# Side-chain changes in a minibinder against a Persephonella DUF3108 protein

The binder covers a surface of strands, loops and a short helical stretch on a DUF3108 domain-containing protein from Persephonella sp. Aromatic rings lie there among charged side chains, and the binder, 76 residues long, meets them with four helices.

Target sequence: MRFIFVVLFLIAYFSYGFEIKWRSTPDQYQGIKLKLQCGDLKVYEKKSDFNGFSPDTIYYYFYLDRLYKISLKYKSFYRFVQDQKRITGRERFSAVDILTYQKNDTVIKIIHTPFKNVIQFIYRLYYPRVDLIEKCN

Starting binder sequence: SRLARYVRAFDRLFLRPLARYLERNPGASPAIRRRYEAYRDLAARNPGRLEFFASNVNSIEDRDSAEDFRREVARQ

Every structure here is predicted, and each verdict on binding is computed from those structures rather than measured. Each candidate is compared with the parent sequence, the best design up to that point. Mutations are always in the binder, and the residues they contact belong to the target.

1. F14W and L18I both fall in helix 1. Binder Phe14 rests on target His112, Thr113 and Pro114, while Leu18 touches Phe77 and His112. Judged against the starting design, the candidate's predicted hold is firmer. Trp14 keeps the old contacts and extends to Phe115, Lys116 and Asn117, while Ile18 retains only Phe77. Wider coverage of this target stretch may explain the gain, though neither mutation is tested alone. Both enter the parent sequence.

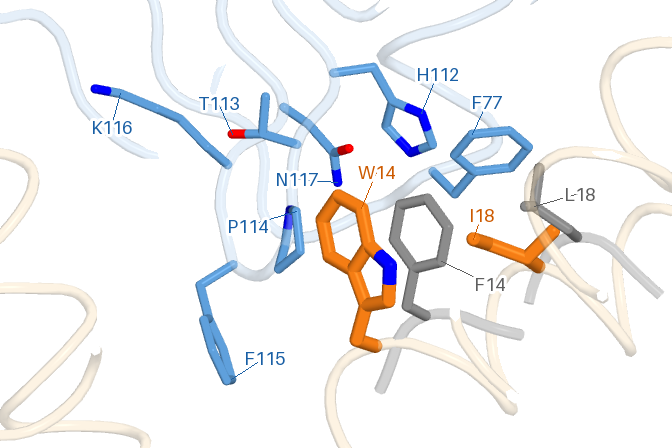
F14W and L18I near target Phe77 and His112 to Asn117, with old side chains gray, new ones orange and target residues blue. Here and below, any dashes link polar atoms that lie close in one sampled model; only those that persist from model to model count as bonds in the text.

2. R35A and Y39L alter helix 2. Binder Arg35 forms a salt bridge with target Asp97, touches Phe93, and hydrogen-bonds to His112 and the backbone of Ala95 and Val96. Tyr39 bonds to Asp97 and lies against Pro114. What the pair produces is much weaker predicted binding, with no reliable placement on the target. Neither new side chain can form hydrogen bonds, so the loss of this polar network is a likely cause.

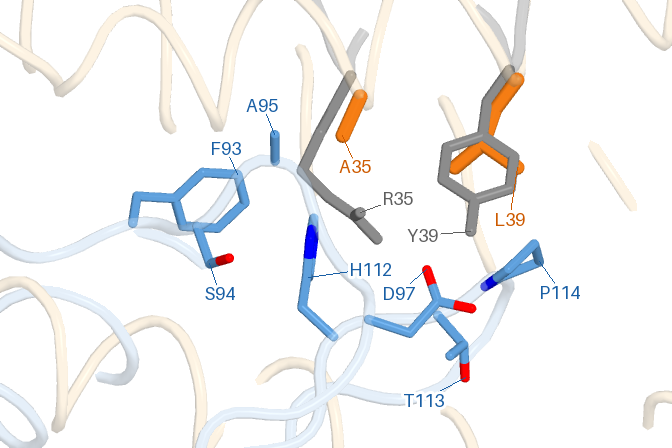
R35A and Y39L on the parent's pose, near target Phe93, Asp97, His112 and Pro114.

3. The next candidate combines I18V, A31Q and E61M. Binder Ile18 touches target Phe77, and Ala31 in helix 2 touches Phe93. Glu61 in helix 4 lies against Tyr59 and hydrogen-bonds to Tyr61, Ser71 and, through its backbone, Lys73. The model expects binding to fall sharply and cannot settle on a complex. Methionine lacks glutamate's bonding oxygens, but shortening position 18 or crowding position 31 could also contribute.

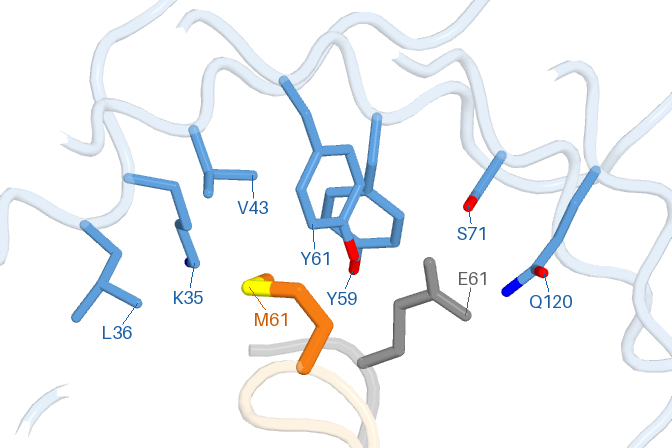
E61M near target Tyr59, Tyr61, Ser71 and Gln120.

4. W14Y shrinks the binder ring that spans target His112 to Asn117. I60P replaces a helix 4 isoleucine nestled among Lys35, Leu36, Val43 and Tyr59. Grafting both onto the parent sequence greatly loosens its predicted grip and leaves the binder's position uncertain. Proline may distort the helix, although its effect cannot be separated from the tyrosine's.

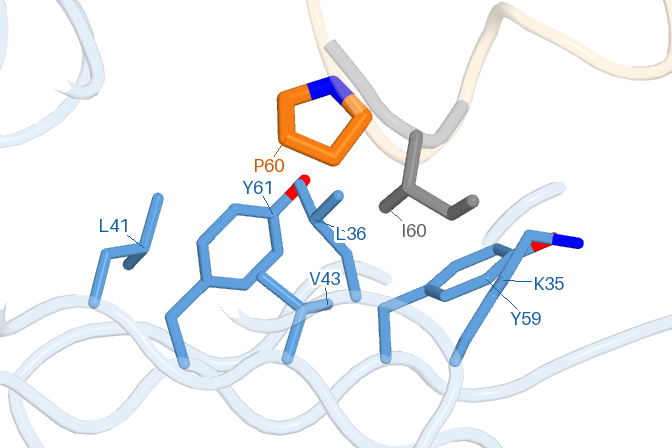
I60P near target Lys35, Leu36, Val43 and Tyr59.

5. F10M, P17A and F69V arrive together. Binder Phe10 in helix 1 covers target Pro114 and Phe115, Pro17 grazes Phe77, and Phe69 in helix 4 also meets Phe115. Under these mutations, computed affinity moves steeply downward, and no dependable complex emerges. Removing two rings from around target Phe115 may cost too much packing, and losing the proline could reshape helix 1.

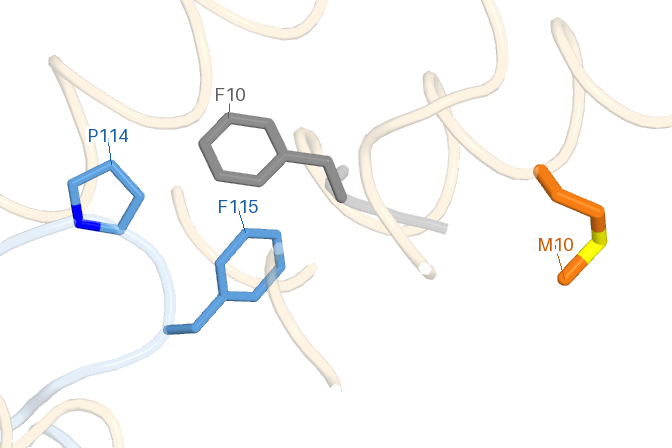
F10M on the parent's pose, beside target Pro114 and Phe115.

6. This candidate carries I18E, Y21W and F53Q. Binder Ile18 sits on target Phe77. Tyr21, also in helix 1, touches Phe77, Tyr78 and Val81 and hydrogen-bonds to Glu91, while Phe53 in helix 3 contacts Phe115. Applied together, the mutations yield a far looser binder in the prediction, with no trustworthy orientation. Two hydrophobic contacts turn polar and the tyrosine hydroxyl disappears, any of which might be responsible.

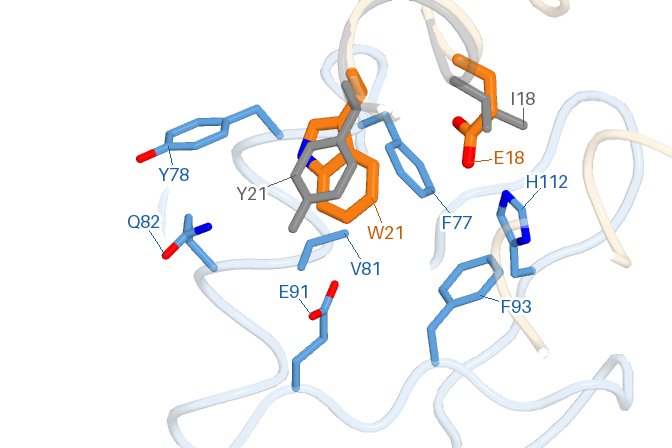
Y21W and I18E on the parent's pose, near target Phe77, Tyr78, Val81 and Glu91.

7. Y21H, R35Q and F69Q touch three helices. Binder Tyr21 links the target's Phe77 patch to Glu91, Arg35 pairs with Asp97, and Phe69 leans on Phe115. Against the parent sequence, the modelled hold is much looser, and the binder finds no convincing seat. Glutamine cannot reproduce arginine's salt bridge, and the other two mutations reduce hydrophobic surface, so several losses may add up.

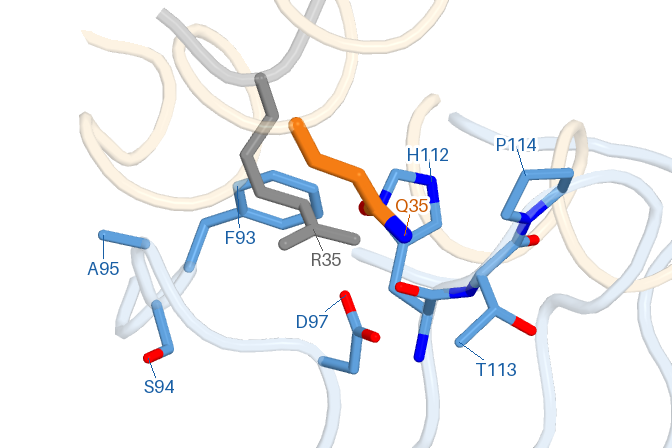
R35Q on the parent's pose, near target Phe93, Asp97 and His112.

8. P17L changes a single helix 1 residue that only brushes target Phe77. The result is far weaker predicted binding, without a reliable complex. So slight a contact does not explain this. Proline may instead set a bend that positions the neighboring binder residues.

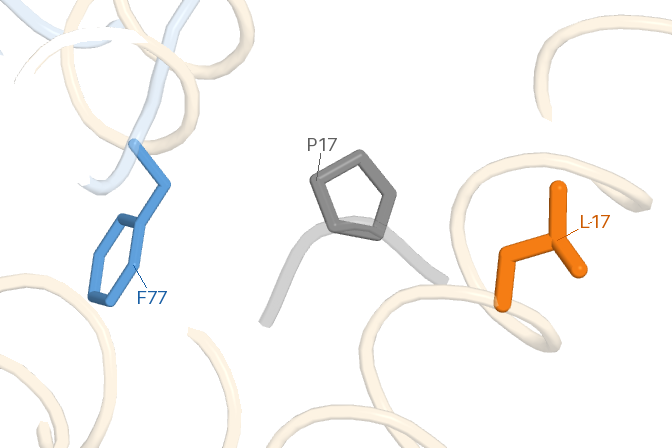
P17L on the parent's pose, beside target Phe77.

9. E61K reverses the charge of the binder glutamate that touches target Tyr59 and bonds to Tyr61, Ser71 and Lys73. The model expects binding to fall. Lys61 keeps only a backbone hydrogen bond to Tyr61. Elsewhere, binder Arg35 loses its bonds to Ala95 and Val96, while Trp14 gains one to Thr113. The target's two hydroxyls probably suit an acceptor such as glutamate, which would also fit the earlier methionine result.

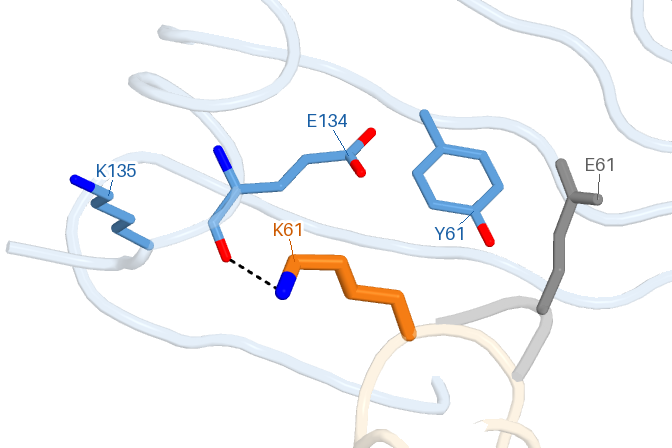
E61K near target Tyr61, Glu134 and Lys135, with the parent laid onto the new pose.

10. F53K, E61Y and F69N replace two binder rings on target Phe115 and the glutamate bonded to Tyr61 and Ser71. Adding them to the parent sequence severely loosens its predicted grip, and the complex is unresolved. Polar side chains probably cover Phe115 poorly, and tyrosine is a bulky, uncharged substitute for glutamate.

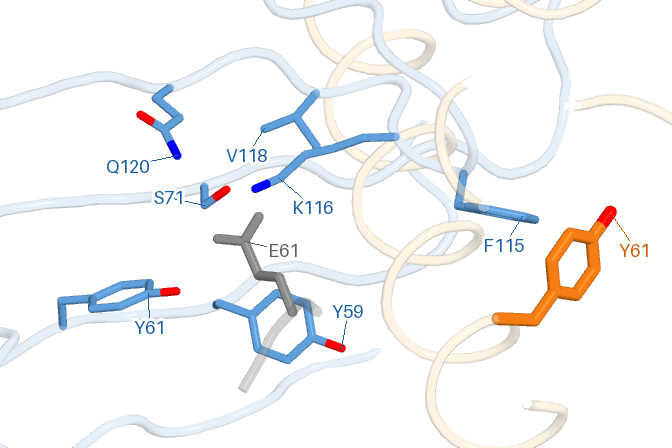
E61Y on the parent's pose, near target Tyr59, Tyr61, Ser71 and Gln120.

11. D64V and S65D are neighbors in helix 4. Binder Asp64 hydrogen-bonds to target Tyr59 and forms a salt bridge with Lys73, while Ser65 bonds to Lys73 and the Phe115 backbone. Under this pair, predicted affinity hardly moves. Val64 now lies against Tyr59, and Asp65 forms salt bridges with Lys73 and Lys116. Shifting the negative charge by one position seems to be an even trade, and the parent sequence stays.

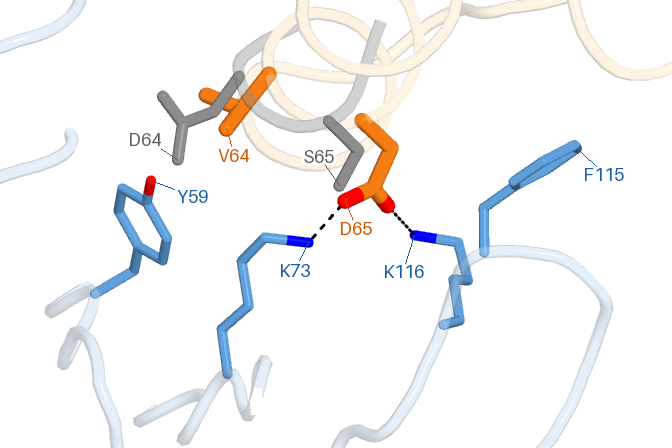
S65D and D64V near target Tyr59, Lys73, Phe115 and Lys116.

12. D64I, S65W and F69I revisit helix 4, where binder Asp64 engages target Tyr59 and Lys73, Ser65 bonds to Lys73 and Phe115, and Phe69 rests on Phe115. Together they yield a binder predicted to be tighter. Ile64 meets Tyr59, Ile69 keeps the Phe115 contact, and Trp65 spreads across Lys73, Phe115, Lys116 and Val118, although binder Phe53 loses touch with Phe115. Lysine's long hydrocarbon stem can support a ring, so added nonpolar packing plausibly outweighs the lost polar bonds. No single mutation can be credited, and all three are carried forward.

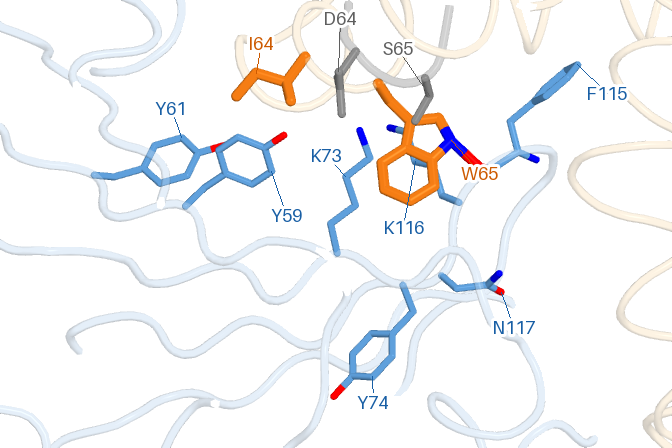
S65W and D64I near target Tyr59, Lys73, Phe115 and Lys116.

13. F10H alters the binder ring on target Pro114 and Phe115, and D62E lengthens the helix 4 aspartate paired with Lys116. Compared with the parent sequence, the predicted hold is far looser, with no credible docking. Histidine is more polar than phenylalanine, and the longer acid may misalign the salt bridge despite keeping its charge.

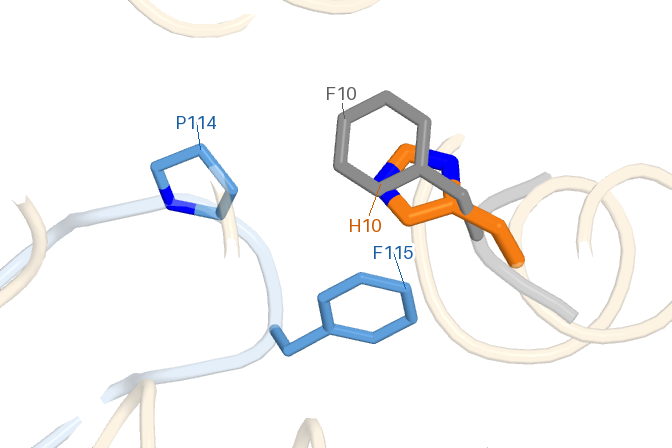
F10H on the parent's pose, beside target Pro114 and Phe115.

14. W14M replaces the binder tryptophan that now covers target His112 to Phe115 and hydrogen-bonds to the Thr113 backbone. What it produces is tighter predicted binding. Met14 touches His112, Pro114, Phe115 and Lys116 but gives up Thr113. Nearby, binder Tyr39 gains a bond to the His112 backbone as Arg35 loses one, and Arg35 picks up the Ser94 backbone. A flexible hydrophobic chain may let this region settle better, which suggests that fit matters more than ring size at position 14. Met14 joins the parent sequence.

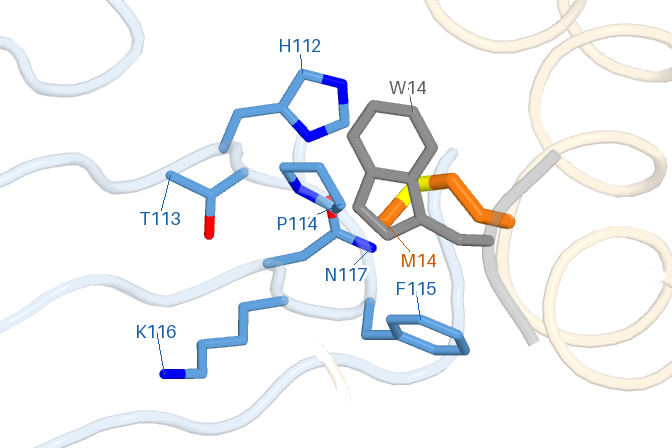
W14M beside target His112 to Asn117.

15. F53H and A54I sit in helix 3, where binder Phe53 now contacts target Pro114 and Ala54 contacts Phe115. The model expects binding to drop steeply and offers no reliable arrangement. Histidine may be too polar for this site, or the branched isoleucine too large for alanine's space.

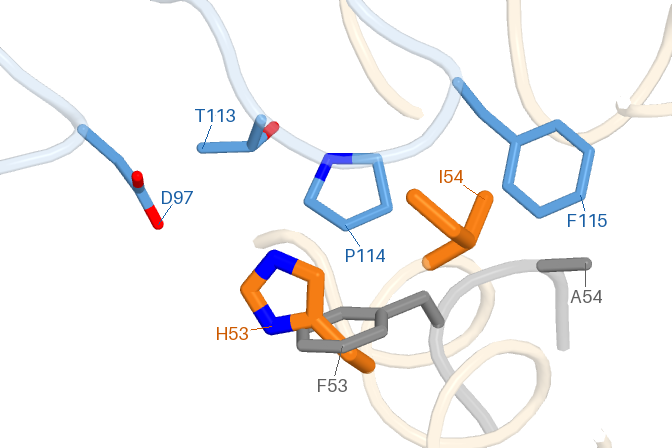
F53H and A54I on the parent's pose, near target Thr113, Pro114 and Phe115.

16. F53R changes only the binder phenylalanine on target Pro114. Introducing it greatly loosens the predicted grip, and the binder cannot be placed with confidence. This isolated result suggests that position 53 needs a nonpolar side chain, for the interface or the binder's own fold, in keeping with the glutamine, lysine and histidine candidates.

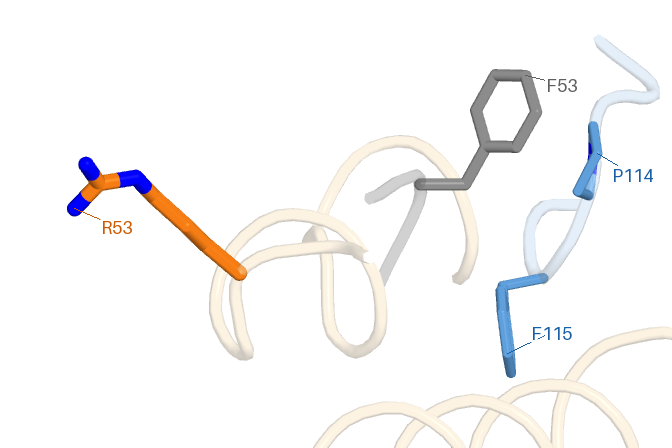
F53R on the parent's pose, beside target Pro114 and Phe115.

17. S29A, A54R and W65A come next. Binder Ser29, in a loop, bonds through its backbone to target Glu91. Ala54 touches Phe115, and Trp65 covers Lys73, Phe115, Lys116 and Val118. With these mutations, modelled affinity moves far downward and the binding mode is undefined. Alanine likely leaves tryptophan's site empty, while arginine brings bulk and charge against Phe115.

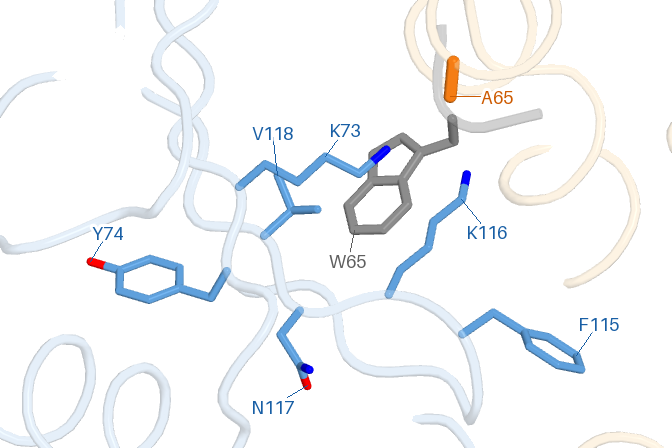
W65A near target Lys73, Phe115, Lys116 and Val118.

18. In A31Q, I60G and W65V, the outgoing binder residues are the alanine on target Phe93, the isoleucine now among Leu36, Leu41 and Cys136, and the tryptophan between Lys73 and Lys116. The combination yields a much looser predicted binder with no assured position. Two hydrophobic contacts shrink at once, and valine, unlike the earlier serine or aspartate at 65, offers no polar bonds in exchange. Gln31 may contribute too.

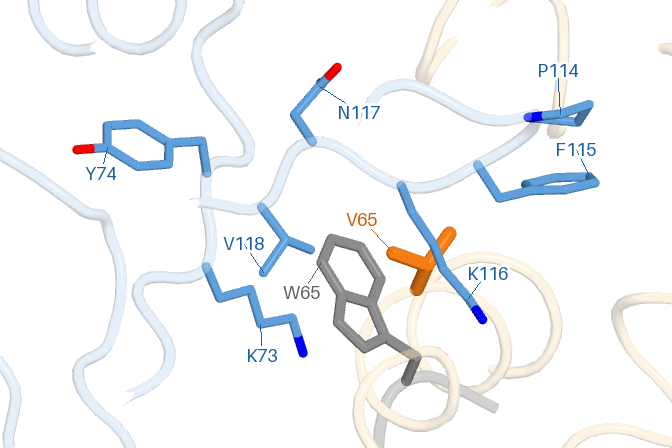
W65V on the parent's pose, near target Lys73, Phe115, Lys116 and Val118.

19. I18G and I60V trim the binder isoleucines on target Phe77 and on Leu36, Leu41 and Cys136. Judged against the parent sequence, the computed hold is far looser, and no reliable complex appears. Glycine removes a side chain and tends to destabilize helices, making it the likelier cause, though the milder valine is not tested alone.

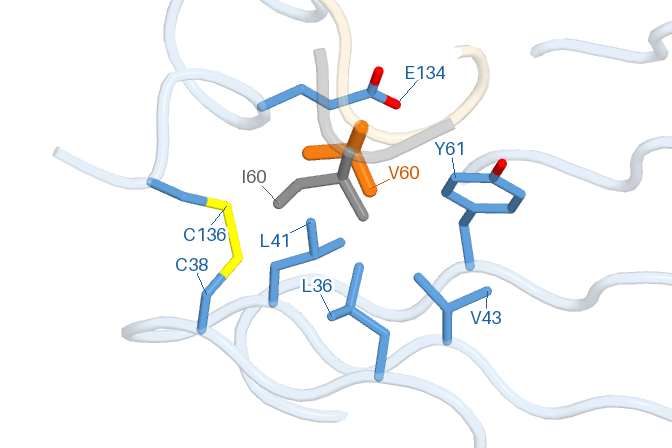
I60V near target Leu36, Leu41, Val43 and Cys136.

The best design overall is candidate 14, which carries F14M, L18I, D64I, S65W and F69I relative to the start. It is predicted to bind far better than the starting design, with a confidently modelled interface.

Final binder sequence: SRLARYVRAFDRLMLRPIARYLERNPGASPAIRRRYEAYRDLAARNPGRLEFFASNVNSIEDRIWAEDIRREVARQ

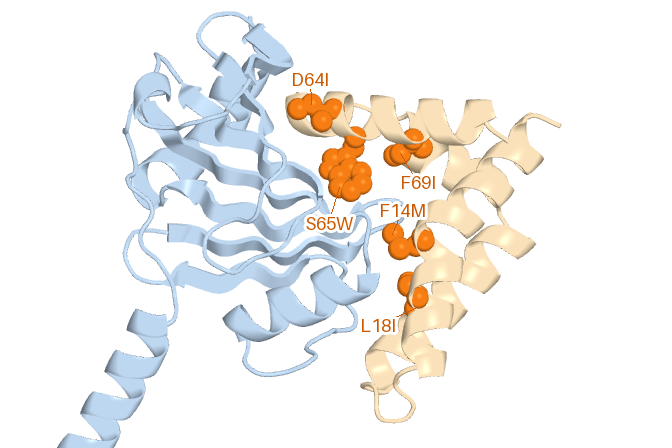
The final complex, with the target pale blue, the binder pale orange and side chains that differ from the start as orange spheres.

The predictions favor a binder that surrounds target Pro114 and Phe115 with nonpolar side chains: Phe10, a flexible Met14, Phe53, a small Ala54, a broad Trp65 and Ile69. On either side, binder Ile18 and Tyr21 cover target Phe77, Ile60 meets Leu36 and Leu41, and Ile64 rests on Tyr59. The favored polar contacts join binder Arg35 to target Asp97, Tyr21 to Glu91, Tyr39 to the His112 backbone, Glu61 to Tyr61 and Ser71, and Asp62 to Lys116.

Single mutations argue most directly against arginine at binder position 53, lysine at 61 and leucine in place of Pro17. Combined mutations suggest, less certainly, avoiding polar side chains on the target's hydrophobic patches, smaller residues at 18 and 60, small nonpolar ones at 65, and any loss of Arg35.